# Design review: a minibinder against a Hadesarchaea MoaD/ThiS family protein

Target, a MoaD/ThiS family protein from a Hadesarchaea archaeon: MQITVKLSGGLEKIAGTREIKVTISEGETVDTIFLKLSRRYPRMVESLFDPITGEIAGKYEVLLNGRHLREGLYTKLKNRDELLLTPKEEPPATG

Starting binder, 63 residues: MSVASLTRRQKRLYKIFMSMMRGYAEEAADKLGLSGKERRRFIKRQLKEAEEYFLEKFKELGQ

In silico complex, binder last:
């Protein structure tokens, strides 16, 4: 199945593109998307996701078809789903 | 502790972390102009260090 990852808020500059299409097996979850992106875009994935804790990073949101992830990284995906990777409306405080 | 002792969920996090670290190691190898055997050895060393770091931090957090 194919998932479209849309990038905004500066992430598109890091990746050099506004969207990335990712092919995964049926029944996979959001963490598989991060795995597939992580080798080519390690800085982008690190900004979105804390691999030690398993949490989405505090200054970014990951929206599935415009909605928040109900089960975080383990939210199931369907064919032609869209993930939007976007900064939160108000960035975290400096420091 | 070793990778074999991680739970299924922990192994998924480990895979993502190691994949990110490989990406960083490859970028560093390119900047250093490494190729062939030197490149493979450099990347292997970086990945070994990354794995040791992950397991220590994960053990420290009690996850």
């Amino acid at each position: 199945m194919q998932i479209t990852v849309k990038l905004s808020g500066g992430l598109e500059k890091i990746a050099g593109t506004r969207e990335i299409k990712v092919t995964i097996s049926e029944g996979e979850t959001v963490d598989t998307i991060f795995l597939k992106l992580s080798r080519r875009y390690p800085r982008m994935v690190e900004s979105l996701f804390d691999p030690i804790t398993g949490e989405i990073a505090g200054k970014y949101e990951v929206l599935l078809n415009g909605r928040h992830l109900r089960e975080g990284l383990y939210t199931k995906l369907k064919n032609r789903d869209e993930l939007l990777l976007t900064p939160k409306e108000e960035p975290p405080a400096t420091g | 502790m070793s990778v074999a002792s991680l739970t299924r969920r922990q192994k998924r996090l480990y895979k993502i972390f190691m994949s990110m670290m490989r990406g960083y190691a490859e970028e560093a190898a390119d900047k250093l102009g490494l190729s062939g055997k030197e490149r493979r050895r450099f990347i292997k060393r970086q990945l070994k260090e990354a794995e040791e770091y992950f397991l220590e931090k994960f053990k420290e957090l009690g996850q």

The site combined a helical face of the target with neighbouring loops. It offered nonpolar surface at L35, P42, V45, F49, P51 and I52, bordered by the charged residues D31, R39, R43 and E46. The binder's first helix ran across it, from target T29 and Y74 at one end to R43 at the other, while the second helix rested against target I52.

All structures and binding outcomes here were computed predictions, and none was measured in an assay. Each mutant was made from the best design so far, the incumbent, and compared with it.

## The first helix along the target's helical face

Adding M21Q to the binder left predicted binding about the same. Neither methionine nor glutamine made steady contact with the target from this first-helix position, so the more polar side chain apparently had little to disturb. The starting design remained the incumbent.

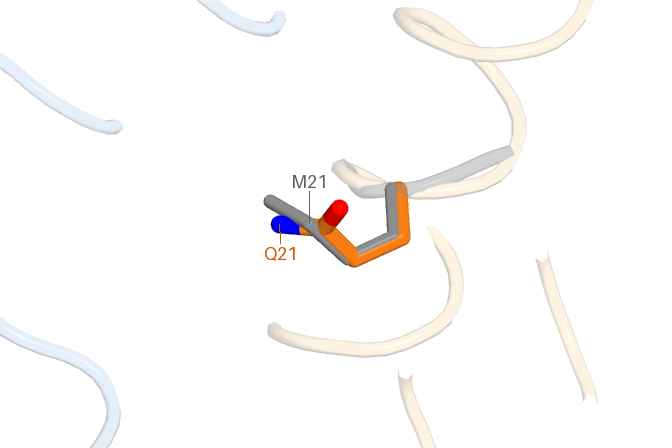
Binder edit M21Q, old side chain in gray and new in orange, with no target residue (blue in other close-ups) near enough to draw. Here and below, any dashes link polar atoms that lie close in one sampled model; the text counts only contacts that most of the models share.

With G23R in place, the binder was predicted to underperform the incumbent. Glycine had only grazed target R39 and P42, whereas arginine lay against P42 and hydrogen-bonded to the R39 backbone. Binder S19 lost its own bond to that backbone, and binder I16 gained contact with target P51. A long, positive side chain near target R39 and R43 may have cost more than the new contacts returned.

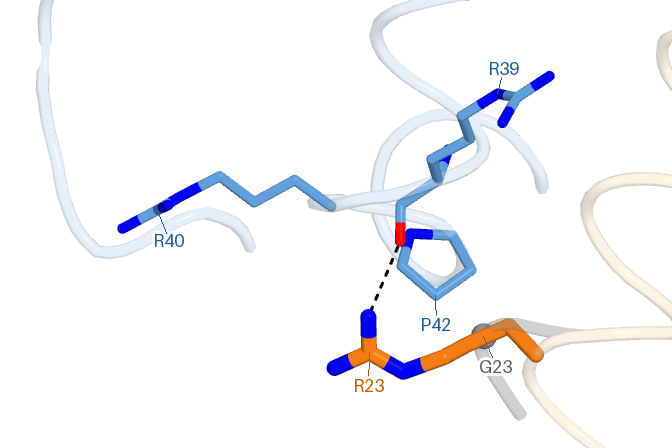
Binder edit G23R with target R39, R40 and P42.

For R12Q, the prediction was little change in binding. Binder R12 had formed a salt bridge with target D31, hydrogen-bonded to T29 and leaned on Y74, while glutamine simply rested against D31. Those interactions seemed to contribute little net benefit, perhaps because water competed for the polar groups. Arginine was retained.

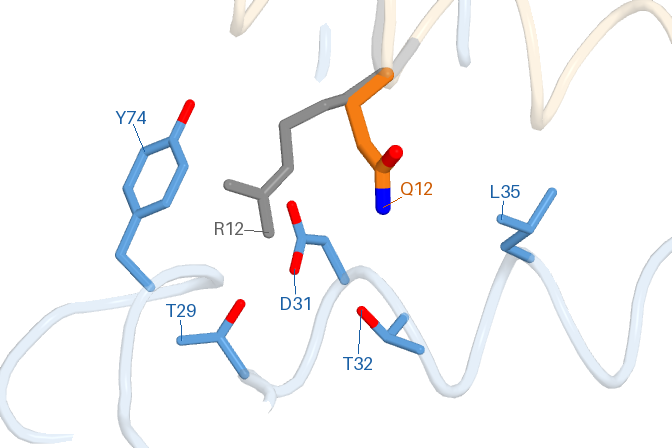
Binder edit R12Q with target T29, D31, T32, L35 and Y74.

Introducing G23D made no appreciable difference to modelled binding, and glycine stayed. Aspartate turned a glancing approach into packing against target P42 and a salt bridge with R43. Contacts shifted elsewhere too: binder K15 reached target L35, but the hydrogen bonds from binder R12 to target T29 and from binder S19 to target S38 disappeared. Aspartate fared better than arginine had, consistent with the positive charge of this patch, yet neither improved on glycine.

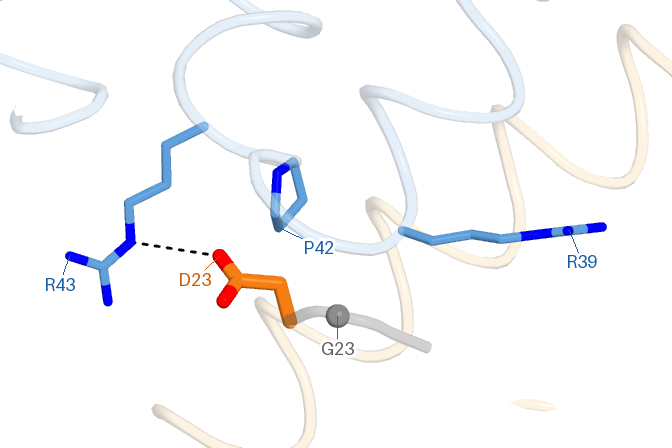
Binder edit G23D with target R39, P42 and R43.

Carrying Y24R, the binder fell far below the incumbent in predicted binding. The tyrosine had lain across target P42, R43 and E46 and hydrogen-bonded to E46. Arginine formed a salt bridge with E46 but gave up P42 and R43, and binder R12 and S19 lost hydrogen bonds as well. The likely lesson was that a charge pair could not replace a broad aromatic surface, especially with target R43 nearby to repel the new charge.

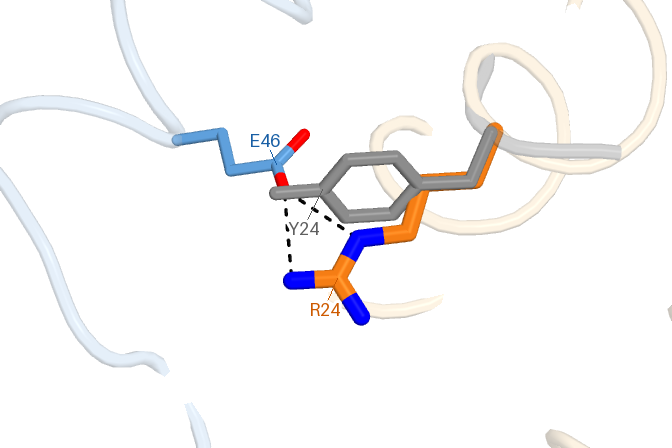
Binder edit Y24R with target E46, the old binder laid onto the new pose.

## The first helix near target F49, Y74 and L35

The predicted call on L13V was essentially unchanged binding. Leucine had touched both F49 and G54 in the target's loop, and the shorter valine kept only G54. Reaching F49 from this position therefore appeared dispensable, although the edit offered no gain and was not carried forward.

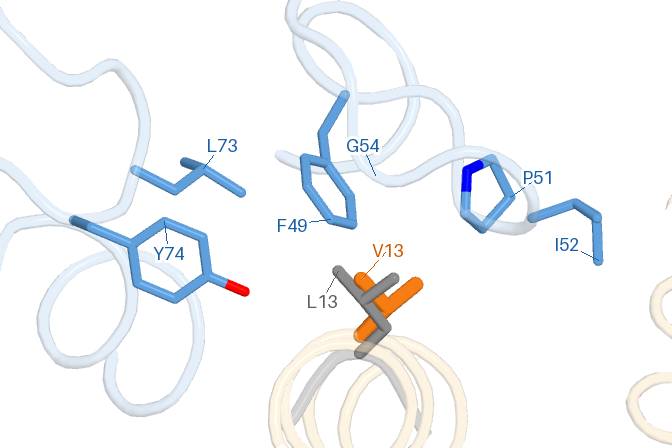
Binder edit L13V with target F49, P51, I52, G54, L73 and Y74.

Adding I16L was predicted to weaken binding. Isoleucine had sat against target D31, L35 and F49, and leucine exchanged D31 for F34. Binder L13 also lost target F49, and binder S19 lost its bond to the target R39 backbone. Since the two side chains are isomers of similar hydrophobicity, shape was the probable cause, with isoleucine's branch near the backbone fitting this surface better.

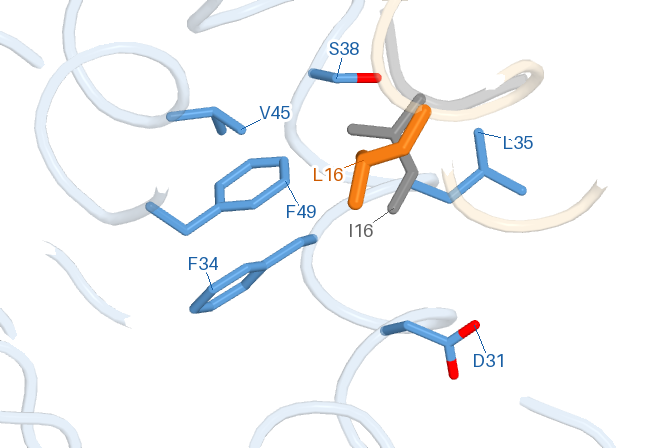
Binder edit I16L with target D31, F34, L35, S38, V45 and F49.

With L13A in place, the modelled binder trailed the incumbent. Leucine's packing against target F49 and G54 gave way to faint contact with F49, P51 and G54, and new packing between binder R12 and target D31 did not compensate. Taken with the valine mutant, this suggested that position 13 needed enough nonpolar bulk to reach the loop at G54.

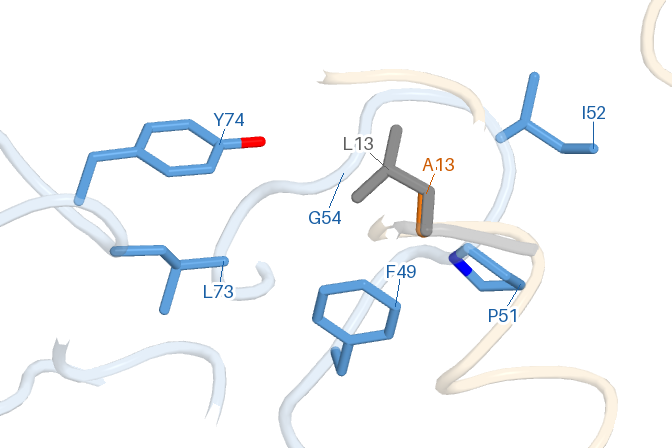
Binder edit L13A with target F49, P51, I52, G54, L73 and Y74.

For R9E, computed binding stayed about level. Glutamate preserved arginine's packing against target Y74 and added a hydrogen bond to it, while binder I16 picked up target F34. Tolerance of a full charge reversal implied that this end of the interface had little charge preference. The starting design was still the incumbent.

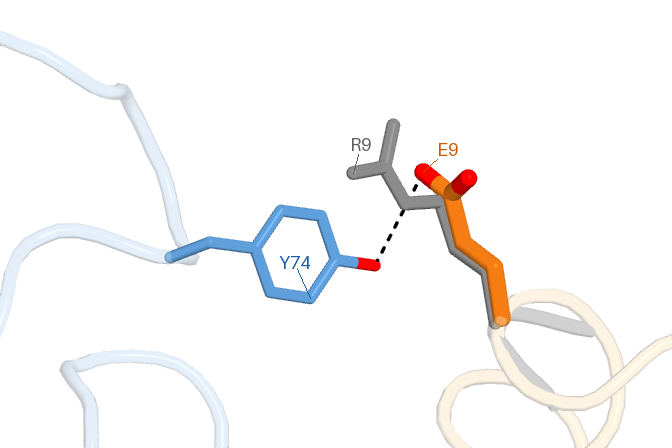
Binder edit R9E with target Y74.

Introducing S19A tightened predicted binding, and this mutant became the incumbent. Serine had hydrogen-bonded to target S38 and the R39 backbone, whereas alanine only brushed L35, S38 and R39. Elsewhere, binder I16 gained target F34 and P51, and binder Y53 gained I52, while binder L13 and L61 slipped from target F49 and I52, respectively.

Alanine favors a helix more than serine does and has no hydroxyl to strip of water on binding. Either property, or the broader seating of I16, could have outweighed the lost hydrogen bonds. All later mutants carried S19A.

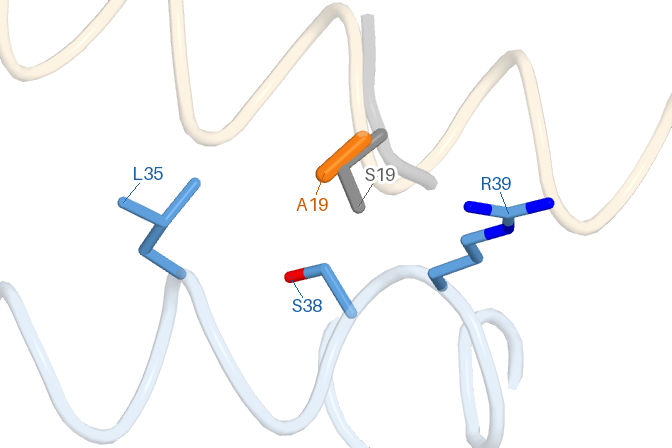
Binder edit S19A with target L35, S38 and R39.

## The flanks at target I52 and R43

With Y53K added, the binder roughly matched the new incumbent in predicted binding. The tyrosine, on the second helix, had rested against target I52, and lysine found no lasting partner. That contact seemed expendable, possibly because binder F54 and K57 also covered I52. The edit was not kept.

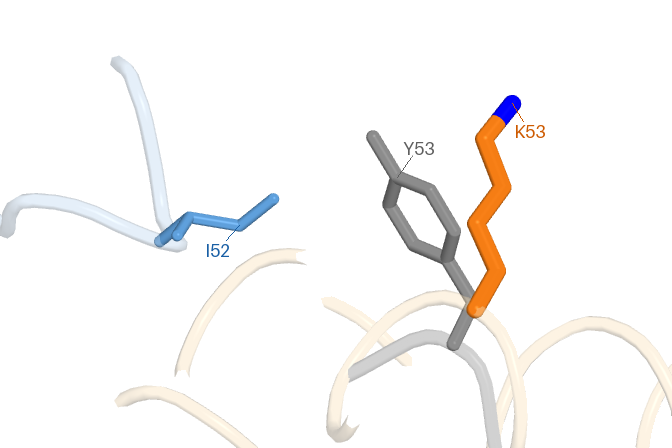
Binder edit Y53K with target I52.

The prediction for L61F was reduced binding. Near the end of the second helix, leucine had only skimmed target I52, while phenylalanine pressed against both I52 and T53. Binder L13 regained target F49, but binder Y53 lost I52. The larger ring may have shifted how the helix sat, though the contacts alone did not explain the decline, since losing the Y53 contact had been harmless in Y53K.

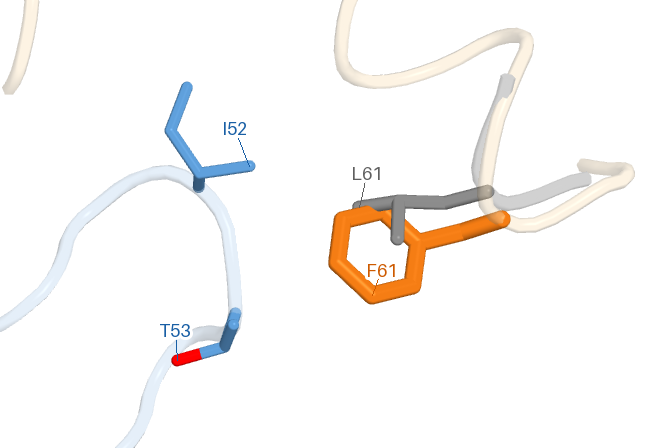
Binder edit L61F with target I52 and T53.

Adding E27I, back on the first helix, made predicted binding far weaker. In the incumbent, the glutamate formed a salt bridge with target R43. The mutant could not be placed reliably on the target, so its contacts were unknown. A plausible reading was that E27 helped position the helix against this basic edge, which a nonpolar isoleucine could not do.

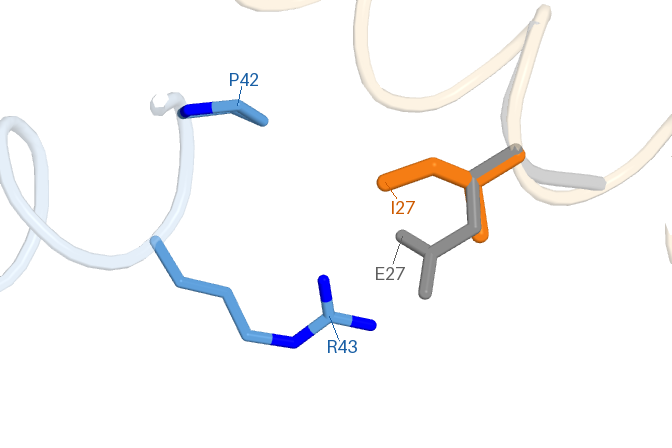
Binder edit E27I with target P42 and R43, the mutant laid onto the earlier design's pose.

With F58Q in place, the binder was predicted to outperform the incumbent and replaced it. Phenylalanine had made only marginal contact with target I52 from the second helix, but glutamine hydrogen-bonded to that residue's backbone. Binder L61 settled back against I52, and binder R9 lost its packing on target Y74.

The amide probably helped by satisfying a backbone group on the loop, something a phenyl ring was poorly equipped to do. From here the incumbent carried S19A/F58Q.

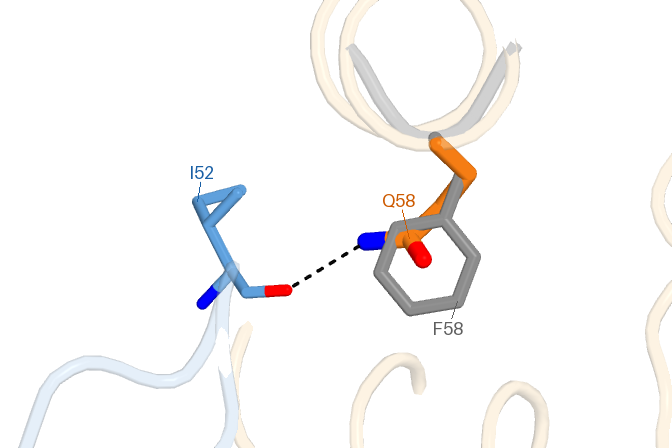
Binder edit F58Q with target I52.

## The periphery and the centre of the interface

For G62S, the predicted call was no real effect on binding. Neither glycine nor serine held a contact with the target from the tip of the second helix. Binder R9 regained target Y74 without evident benefit, and the incumbent stood.

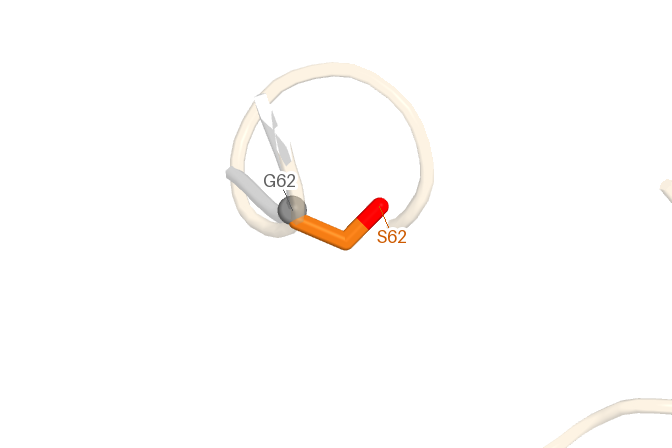
Binder edit G62S, with no target residue near enough to draw.

Introducing M20V weakened modelled binding. From the middle of the first helix's binding face, methionine had spanned target P42, V45, E46 and P51. Valine kept P42, V45 and E46 and added S38, but fell short of P51. Binder I16 also lost target F34, while binder L13 regained F49. Methionine's length and flexibility probably let it bridge the target's helix and loop in a way the short, branched valine could not.

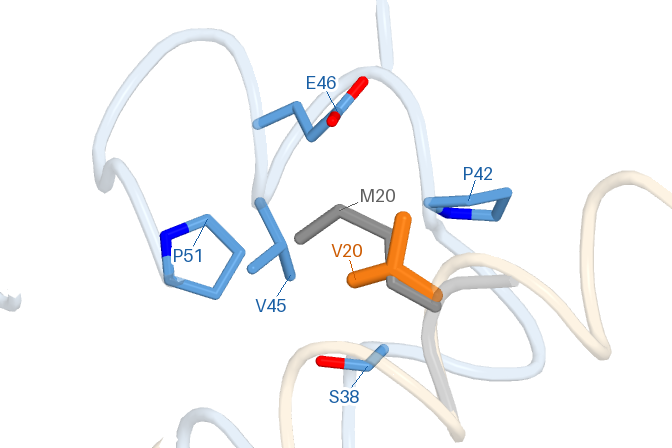
Binder edit M20V with target S38, P42, V45, E46 and P51.

## The whole interface

The best design overall was S19A/F58Q. Its predicted binding was far better than that of the starting design, and its interface was modelled with confidence.

Final binder: MSVASLTRRQKRLYKIFMAMMRGYAEEAADKLGLSGKERRRFIKRQLKEAEEYFLEKQKELGQ

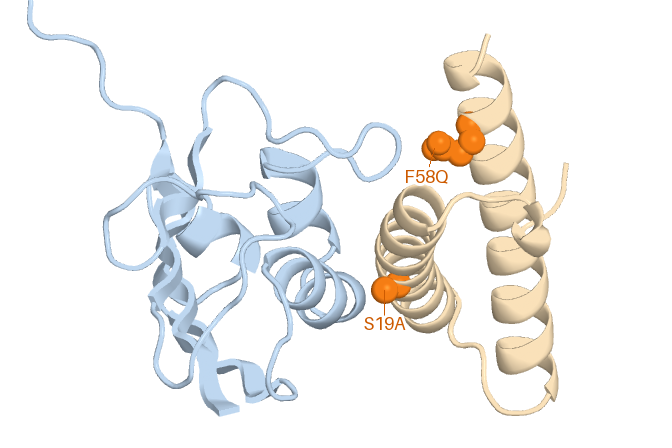
The final complex, with the target in pale blue, the binder in pale orange and the side chains changed by S19A/F58Q as orange spheres.

The predictions favored a first helix with closely fitted nonpolar side chains: isoleucine at binder position 16 against target F34, L35 and F49, methionine at 20 reaching from target P42 to P51, and tyrosine at 24 across target P42, R43 and E46. Binder position 13 accepted leucine or valine, and position 19 did better with alanine than with a hydrogen-bonding serine. On the flanks, they favored glutamate at 27 opposite target R43 and glutamine at 58 for the backbone of target I52, whose side chain lay among binder F17, F54, K57 and L61.

Binder positions 9, 12, 21, 53 and 62 each tolerated the one substitution tried. The predictions argued against arginine at 23 or 24 beside the target's basic edge, a nonpolar replacement for E27, alanine at 13, leucine at 16, valine at 20 and an aromatic ring at 61. Added contacts alone were a poor guide to predicted binding, which appeared to depend more on side-chain shape and local charge.